The binder covers a patch on an MPN domain-containing protein from Bacillota, formed mainly by two helical stretches and neighbouring loops. The surface mixes hydrophobic side chains with charged and polar groups.

Target sequence: MSLLSTAALLEEQILDSPQAVVELMAKELSQYDREVFCILNMKNNGQVINMNLVSVGTINASLVIPREVFKSSILANASAIIGLHNHPSGNVKPSKEDMIVTRKLQKCGQLLGIELLDHIIVGGTNGKMLSFREEKMLNMTGRMDWER

Starting design, a helical minibinder of 82 residues: SKEEAIRILERILKMAPDNPEYVKALKDLKEAVENSDGDNIKVYKNLRELFYLMRKYENDPKYAGVREEIKKVIKKILDIFL

Every structure and binding outcome here is a computed prediction, with no laboratory measurement behind it. Each trial mutates the binder, working from the best design so far and comparing against it.

## Trial 1: Position 48

The starting design has no reliable placement on the target, so its contacts are unknown. What happens when its third helix takes a charge reversal, Arg48 to Glu?

Result: The variant scores below the start and is dropped. It cannot be placed reliably either, so no contact explains the loss.

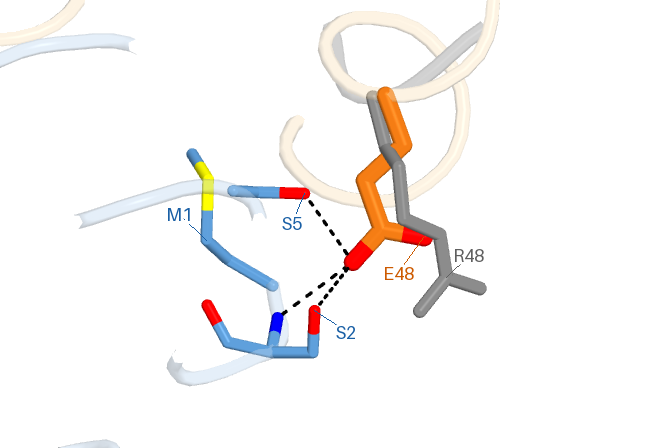
Arg48 to Glu near target Met1, Ser2 and Ser5, with the old binder laid onto the new pose, the old side chain gray, the new one orange and target residues blue. In every panel, a dashed line is a polar contact in that particular model; the description keeps to bonds found in a majority of the models.

## Trial 2: Position 48

What if the same side chain is cut back to a methyl group, Arg48 to Ala?

Result: This design is predicted to bind more weakly, and its position stays uncertain. Since both removing and reversing the charge cost something, the arginine may be useful.

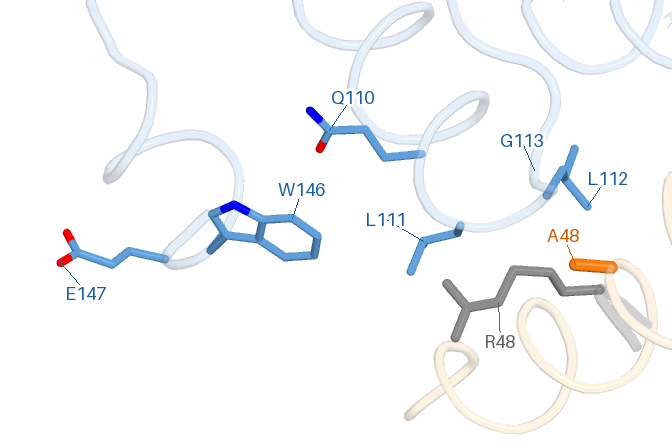
Arg48 to Ala, with target Gln110 through Gly113, Trp146 and Glu147.

## Trial 3: Position 58

How does the binder respond to Glu58 to Ser, which makes an acidic loop residue small and neutral?

Result: It scores below the start, and Glu58 stays. No dependable model of the complex is available to suggest why.

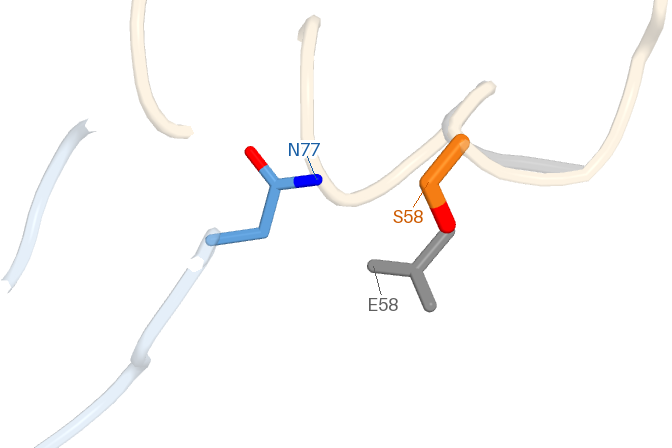
Glu58 to Ser, shown with target Asn77.

## Trial 4: Position 79

What does Asp79 to Ile do, trading a negative charge in the fourth helix for a branched hydrocarbon?

Result: Predicted binding weakens, and the docking remains unsettled. The aspartate is retained.

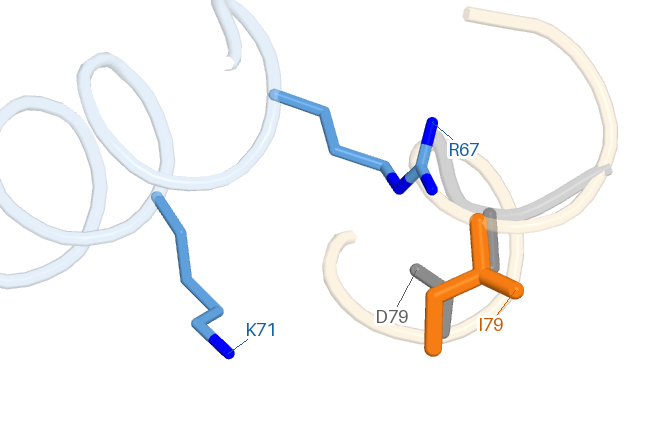
Asp79 to Ile, beside target Arg67 and Lys71.

## Trial 5: Position 54

Met54 to Arg puts a positive charge in place of a flexible hydrophobic side chain in the third helix. How does it fare?

Result: The mutant scores below the starting design. Its contacts are too uncertain to offer a reason.

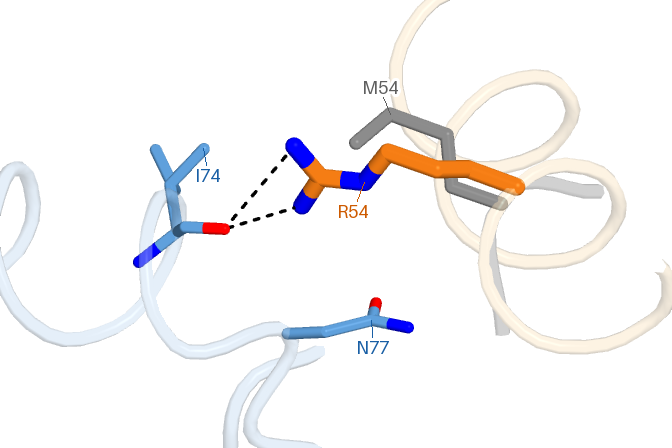
Met54 to Arg, with target Ile74 and Asn77.

## Trial 6: Position 74

What follows from Ile74 to Arg, which gives the binder's fourth helix a longer, charged side chain?

Result: The binder is predicted to bind more weakly and still finds no definite site. The mutation is set aside.

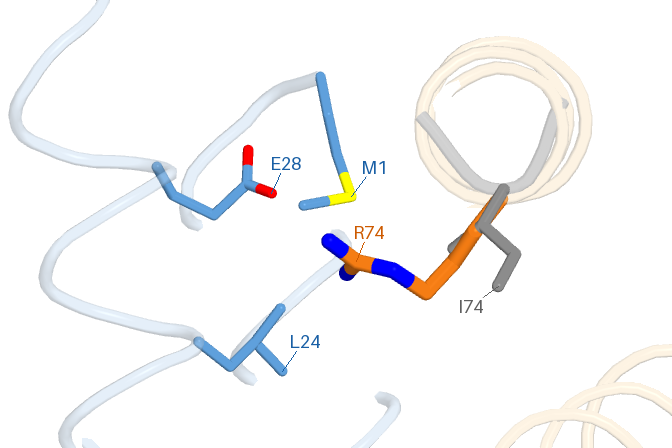
Ile74 to Arg near target Met1, Leu24 and Glu28, with the old binder superimposed on the new pose.

## Trial 7: Position 45

How does an aromatic ring in the third helix, Lys45 to Tyr, affect the design?

Result: Tyrosine scores below lysine. Whether the ring meets the target cannot be said with confidence.

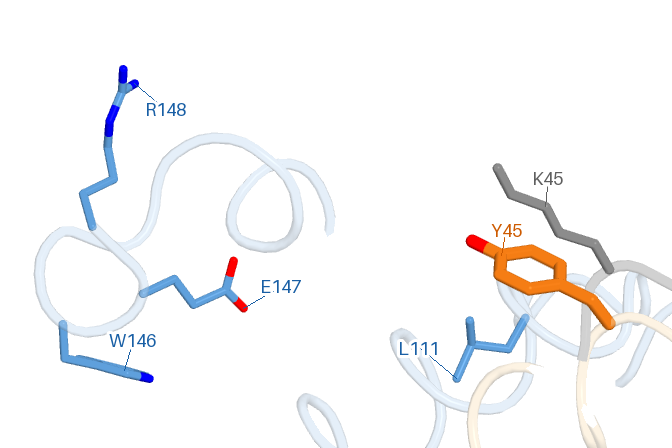
Lys45 to Tyr, with target Leu111, Trp146, Glu147 and Arg148.

## Trial 8: Positions 45 and 54

What happens when a charge reversal, Lys45 to Asp, comes together with Met54 to Thr?

Result: The pair is predicted to bind more weakly, with its placement unresolved. Both new residues suit helices less well than the old ones, which may contribute, but their effects cannot be separated.

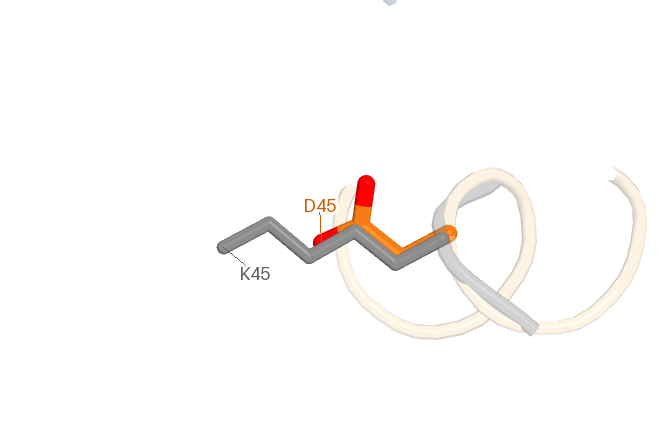
Lys45 to Asp, with the old binder overlaid on the new pose and no target residue near enough to draw.

## Trial 9: Positions 45 and 82

Lys45 to Ile removes a charge, while Leu82 to Phe enlarges the binder's C-terminal residue. What do they do together?

Result: They score below the start, and neither is kept. The model is too uncertain to assign the loss to either one.

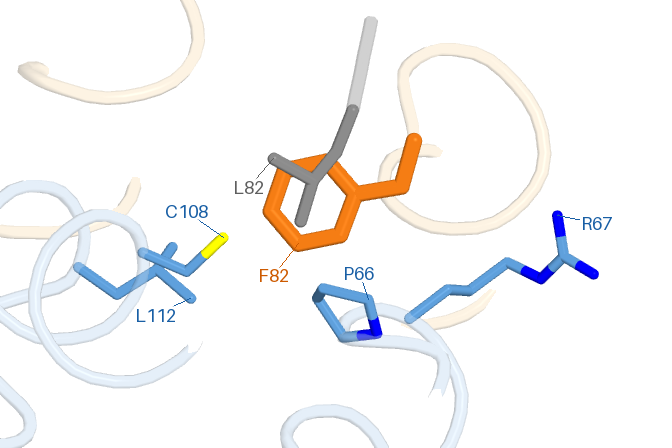
Leu82 to Phe, among target Pro66, Arg67, Cys108 and Leu112.

## Trial 10: Positions 39 and 45

What if two charged residues turn hydrophobic, Asp39 to Leu in a loop and Lys45 to Val in the following helix?

Result: Weaker binding is predicted, again without a trustworthy interface. Every variant replacing binder Lys45 has lost ground, although only the tyrosine tests that position alone.

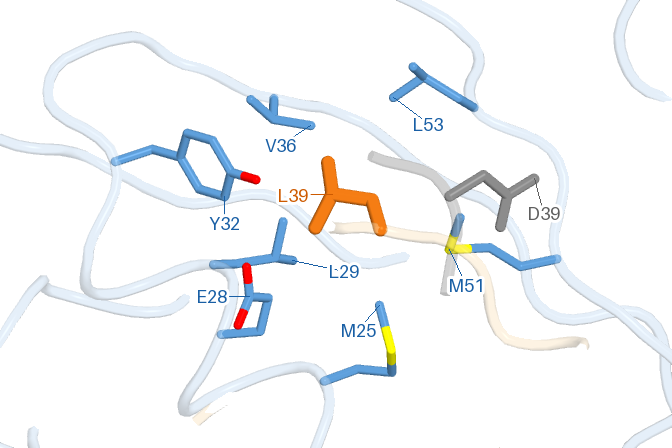
Asp39 to Leu near target residues including Met25, Leu29 and Tyr32, with the old binder laid onto the new pose.

## Trial 11: Position 79

Asp79 to Glu keeps the negative charge and extends it by one carbon. Does that matter?

Result: Even this conservative mutation scores below the start. With neither design firmly placed, the cause is unclear.

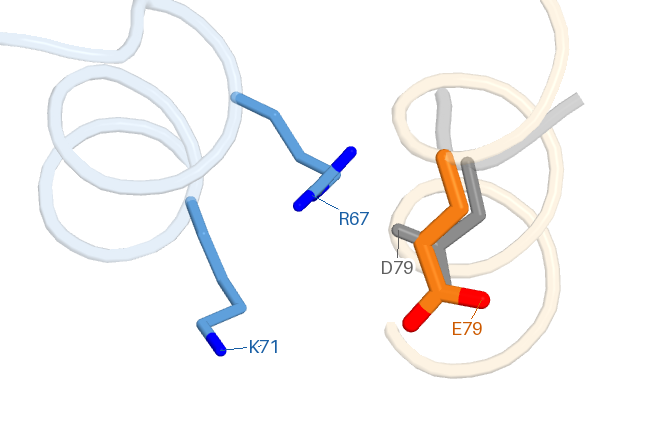
Asp79 to Glu, beside target Arg67 and Lys71.

## Trial 12: Position 58

What comes of reversing a loop charge with Glu58 to Lys?

Result: The variant is predicted to bind more weakly, and its site remains in doubt. Serine and lysine both trail glutamate, hinting that the negative charge has some value.

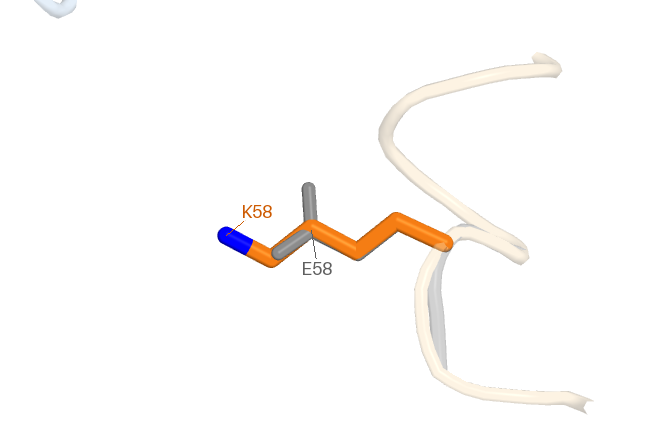
Glu58 to Lys, with the old binder superimposed on the new pose and no target residue within drawing distance.

## Trial 13: Position 41

Ile41 to Met exchanges a branched hydrophobic side chain in the third helix for a longer, unbranched one. How does it fare?

Result: It scores above the start and becomes the best design so far. The complex is now modelled with confidence, with binder Met41 resting against target Leu111. Methionine's reach and flexibility may let it fit this hydrophobic spot more easily than isoleucine.

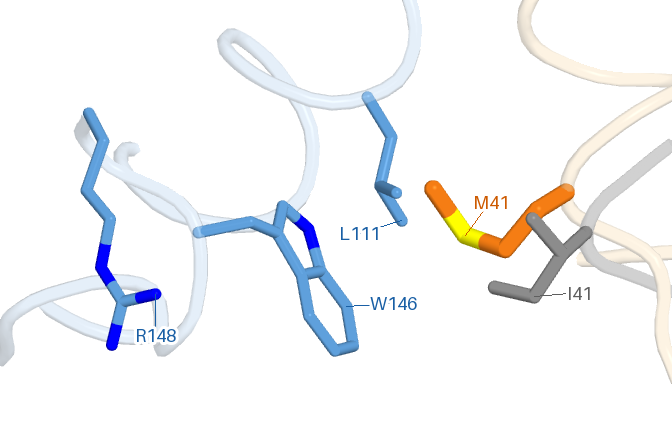
Ile41 to Met, with target Leu111, Trp146 and Arg148.

## Trial 14: Positions 48 and 71

In the Met41 design, binder Arg48 hydrogen-bonds to the backbone of target Leu111 and lies against Leu112 and Gly113. Binder Lys71 touches target Leu75 and hydrogen-bonds to its backbone. What do Arg48 to Ile and Lys71 to Ile do together?

Result: The double mutant scores below the best design so far and loses its well-defined placement. Isoleucine side chains cannot donate hydrogen bonds, a plausible cause, though each mutation's share is unknown.

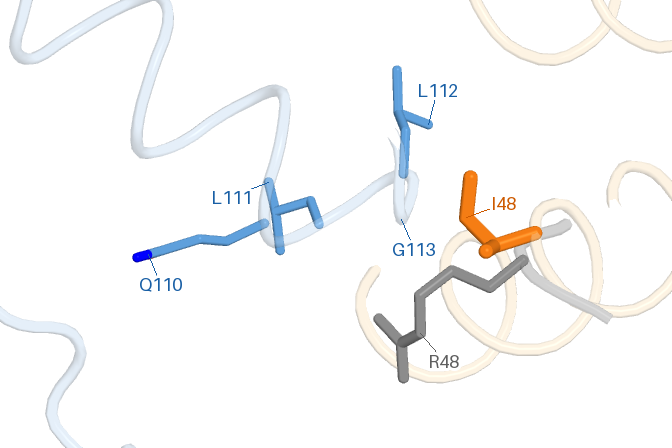
Arg48 to Ile beside target Gln110 through Gly113, with the variant laid onto the earlier design's pose.

## Trial 15: Positions 44 and 75

Binder Tyr44 leans on target Leu111, and binder Lys75 lies along target Lys71 and Leu75. What is the effect of Tyr44 to Leu with Lys75 to Val?

Result: The design is predicted to bind more tightly, and both mutations are carried forward. Leu44 only grazes target Leu111, while Val75 keeps both of the lysine's partners. Elsewhere, binder Phe51 trades contact with target Leu112 for Asn77, and binder Arg55 loses its hydrogen bond to the backbone of target Ala78. Valine may help by preserving the packing while removing a positive charge beside target Lys71, but neither mutation is tested alone.

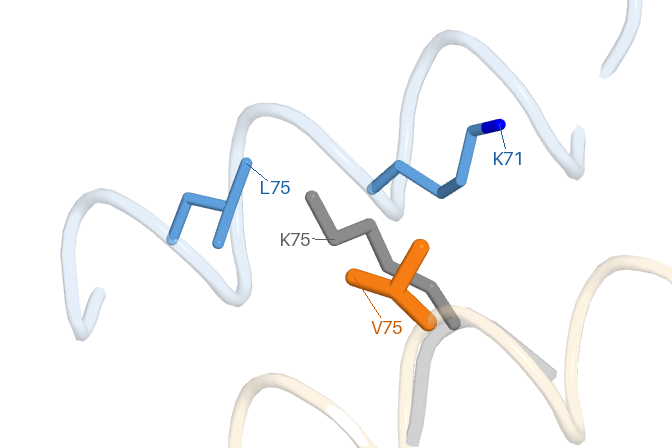
Lys75 to Val, against target Lys71 and Leu75.

## Trial 16: Position 71

Binder Lys71 still contacts target Leu75 and hydrogen-bonds to its backbone. What happens with Lys71 to Arg, which keeps the charge?

Result: Arginine scores below lysine and is discarded. It merely brushes target Ile74, Leu75 and Asn77, and the hydrogen bond is gone. The site seems to depend on lysine's length and compact tip, beyond charge alone.

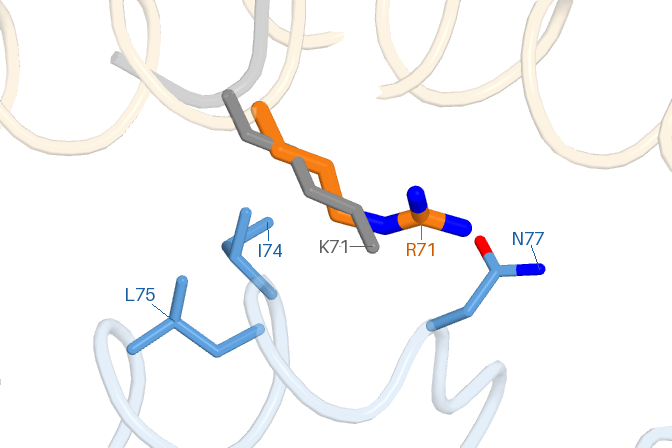
Binder Lys71 to Arg, with target Ile74, Leu75 and Asn77.

## Trial 17: Position 48

Binder Arg48 now hydrogen-bonds to the backbone of target Gln110, while still lying against Leu112 and Gly113. How does Arg48 to Val compare?

Result: It is predicted to bind far more weakly, and the binder can no longer be placed reliably. Valine probably lacks both the reach and the donor groups needed here. That reading fits the losses with glutamate, alanine and the isoleucine pair, so Arg48 stays.

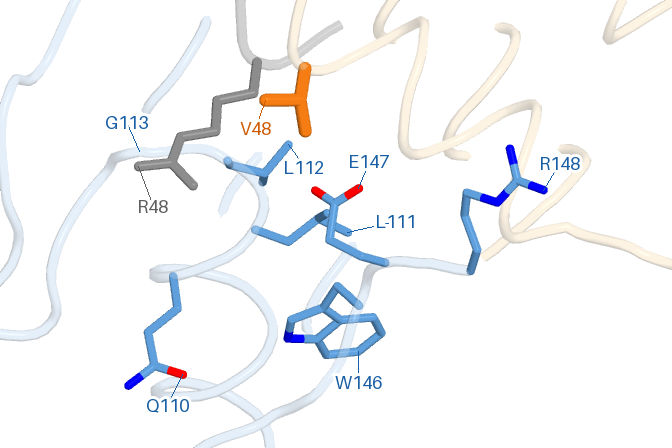
Arg48 to Val, with target Gln110 through Gly113 and Trp146 through Arg148.

## Trial 18: Position 74

The binder's Ile74 sits against the target's own Ile74. What happens when Ile74 to Gly removes the binder's side chain altogether?

Result: The variant scores far above the best design so far and takes its place. Gly74 hardly meets target Ile74, but binder Lys71 now reaches that residue. Binder Met54 gains contact with target Asn77, and binder Arg55 recovers its hydrogen bond to the backbone of target Ala78. Binder Phe51 gives up target Asn77 and Ile114.

Glycine usually destabilizes a helix, but here the lost bulk may let surrounding residues settle against the target. The poorer showing of bulky arginine at this position, albeit in the starting design, agrees with that idea.

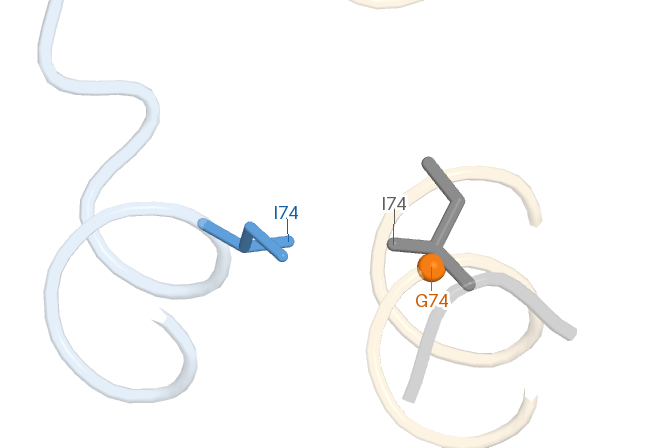
Binder Ile74 to Gly, shown with target Ile74.

## Trial 19: Positions 55 and 82

Binder Arg55 hydrogen-bonds to the backbones of target Ala78 and Gly113 and touches Ser79. Binder Leu82 nestles against target Arg67 and Cys108. What follows from Arg55 to Asn with Leu82 to Glu?

Result: Predicted binding is much weaker, and the pair is rejected. Asn55 hydrogen-bonds to target Ser79 but makes neither backbone bond, and Glu82 scarcely reaches target Arg67 despite their opposite charges. Losing the link between two target loops, the hydrophobic packing, or both could account for the drop.

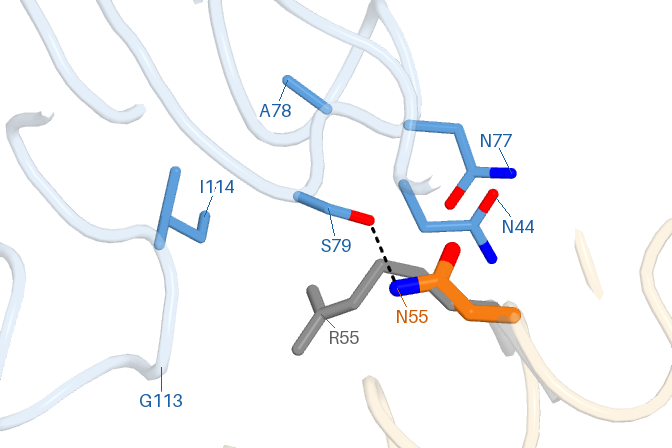
Arg55 to Asn, with target Asn44, Asn77, Ala78, Ser79, Gly113 and Ile114.

## Which design leads overall?

The design from trial 18 scores far above the start and has a confidently modelled interface. It carries Ile41 to Met, Tyr44 to Leu, Ile74 to Gly and Lys75 to Val.

Its sequence: SKEEAIRILERILKMAPDNPEYVKALKDLKEAVENSDGDNMKVLKNLRELFYLMRKYENDPKYAGVREEIKKVGVKILDIFL

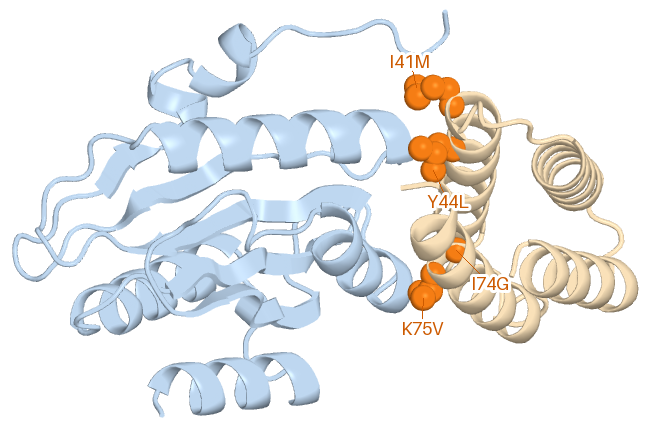
The whole final complex, with the target pale blue, the binder pale orange and the side chains that differ from the start as orange spheres.

## What does this target want from a binder?

The predictions favor long hydrogen-bond donors that reach the target's backbone from the binder's third and fourth helices. Binder Arg55 links target Ala78 and Gly113, and binder Lys71 bonds to target Leu75. Arginine is also preferred at binder position 48, where it lies against target Leu112, Gly113 and Trp146. Its earlier backbone bond is absent from the final model, so its reach may matter as much as its bonding.

Hydrophobic side chains supply much of the remaining modelled contact. Binder Met41 meets target Leu111 and Trp146, while binder Phe51 and Met54 meet target Ile74 and Asn77, respectively. Binder Val75 covers target Lys71 and Leu75, and binder Leu82 covers target Arg67 and Cys108. Binder Leu78, never varied, sits among target Phe70, Lys71, Ile74 and Leu112. At binder position 74, the predictions favor leaving room with glycine.

Two other charged binder residues outscore their replacements in the starting design. Lys45 ends up against target Trp146, and Asp79 forms salt bridges with target Arg67 and Lys71, despite the like charge of target Glu68 nearby.

The predictions argue against bulk at binder position 74, against shortening the long donors, and against assuming that a side chain of the same charge will fit equally well.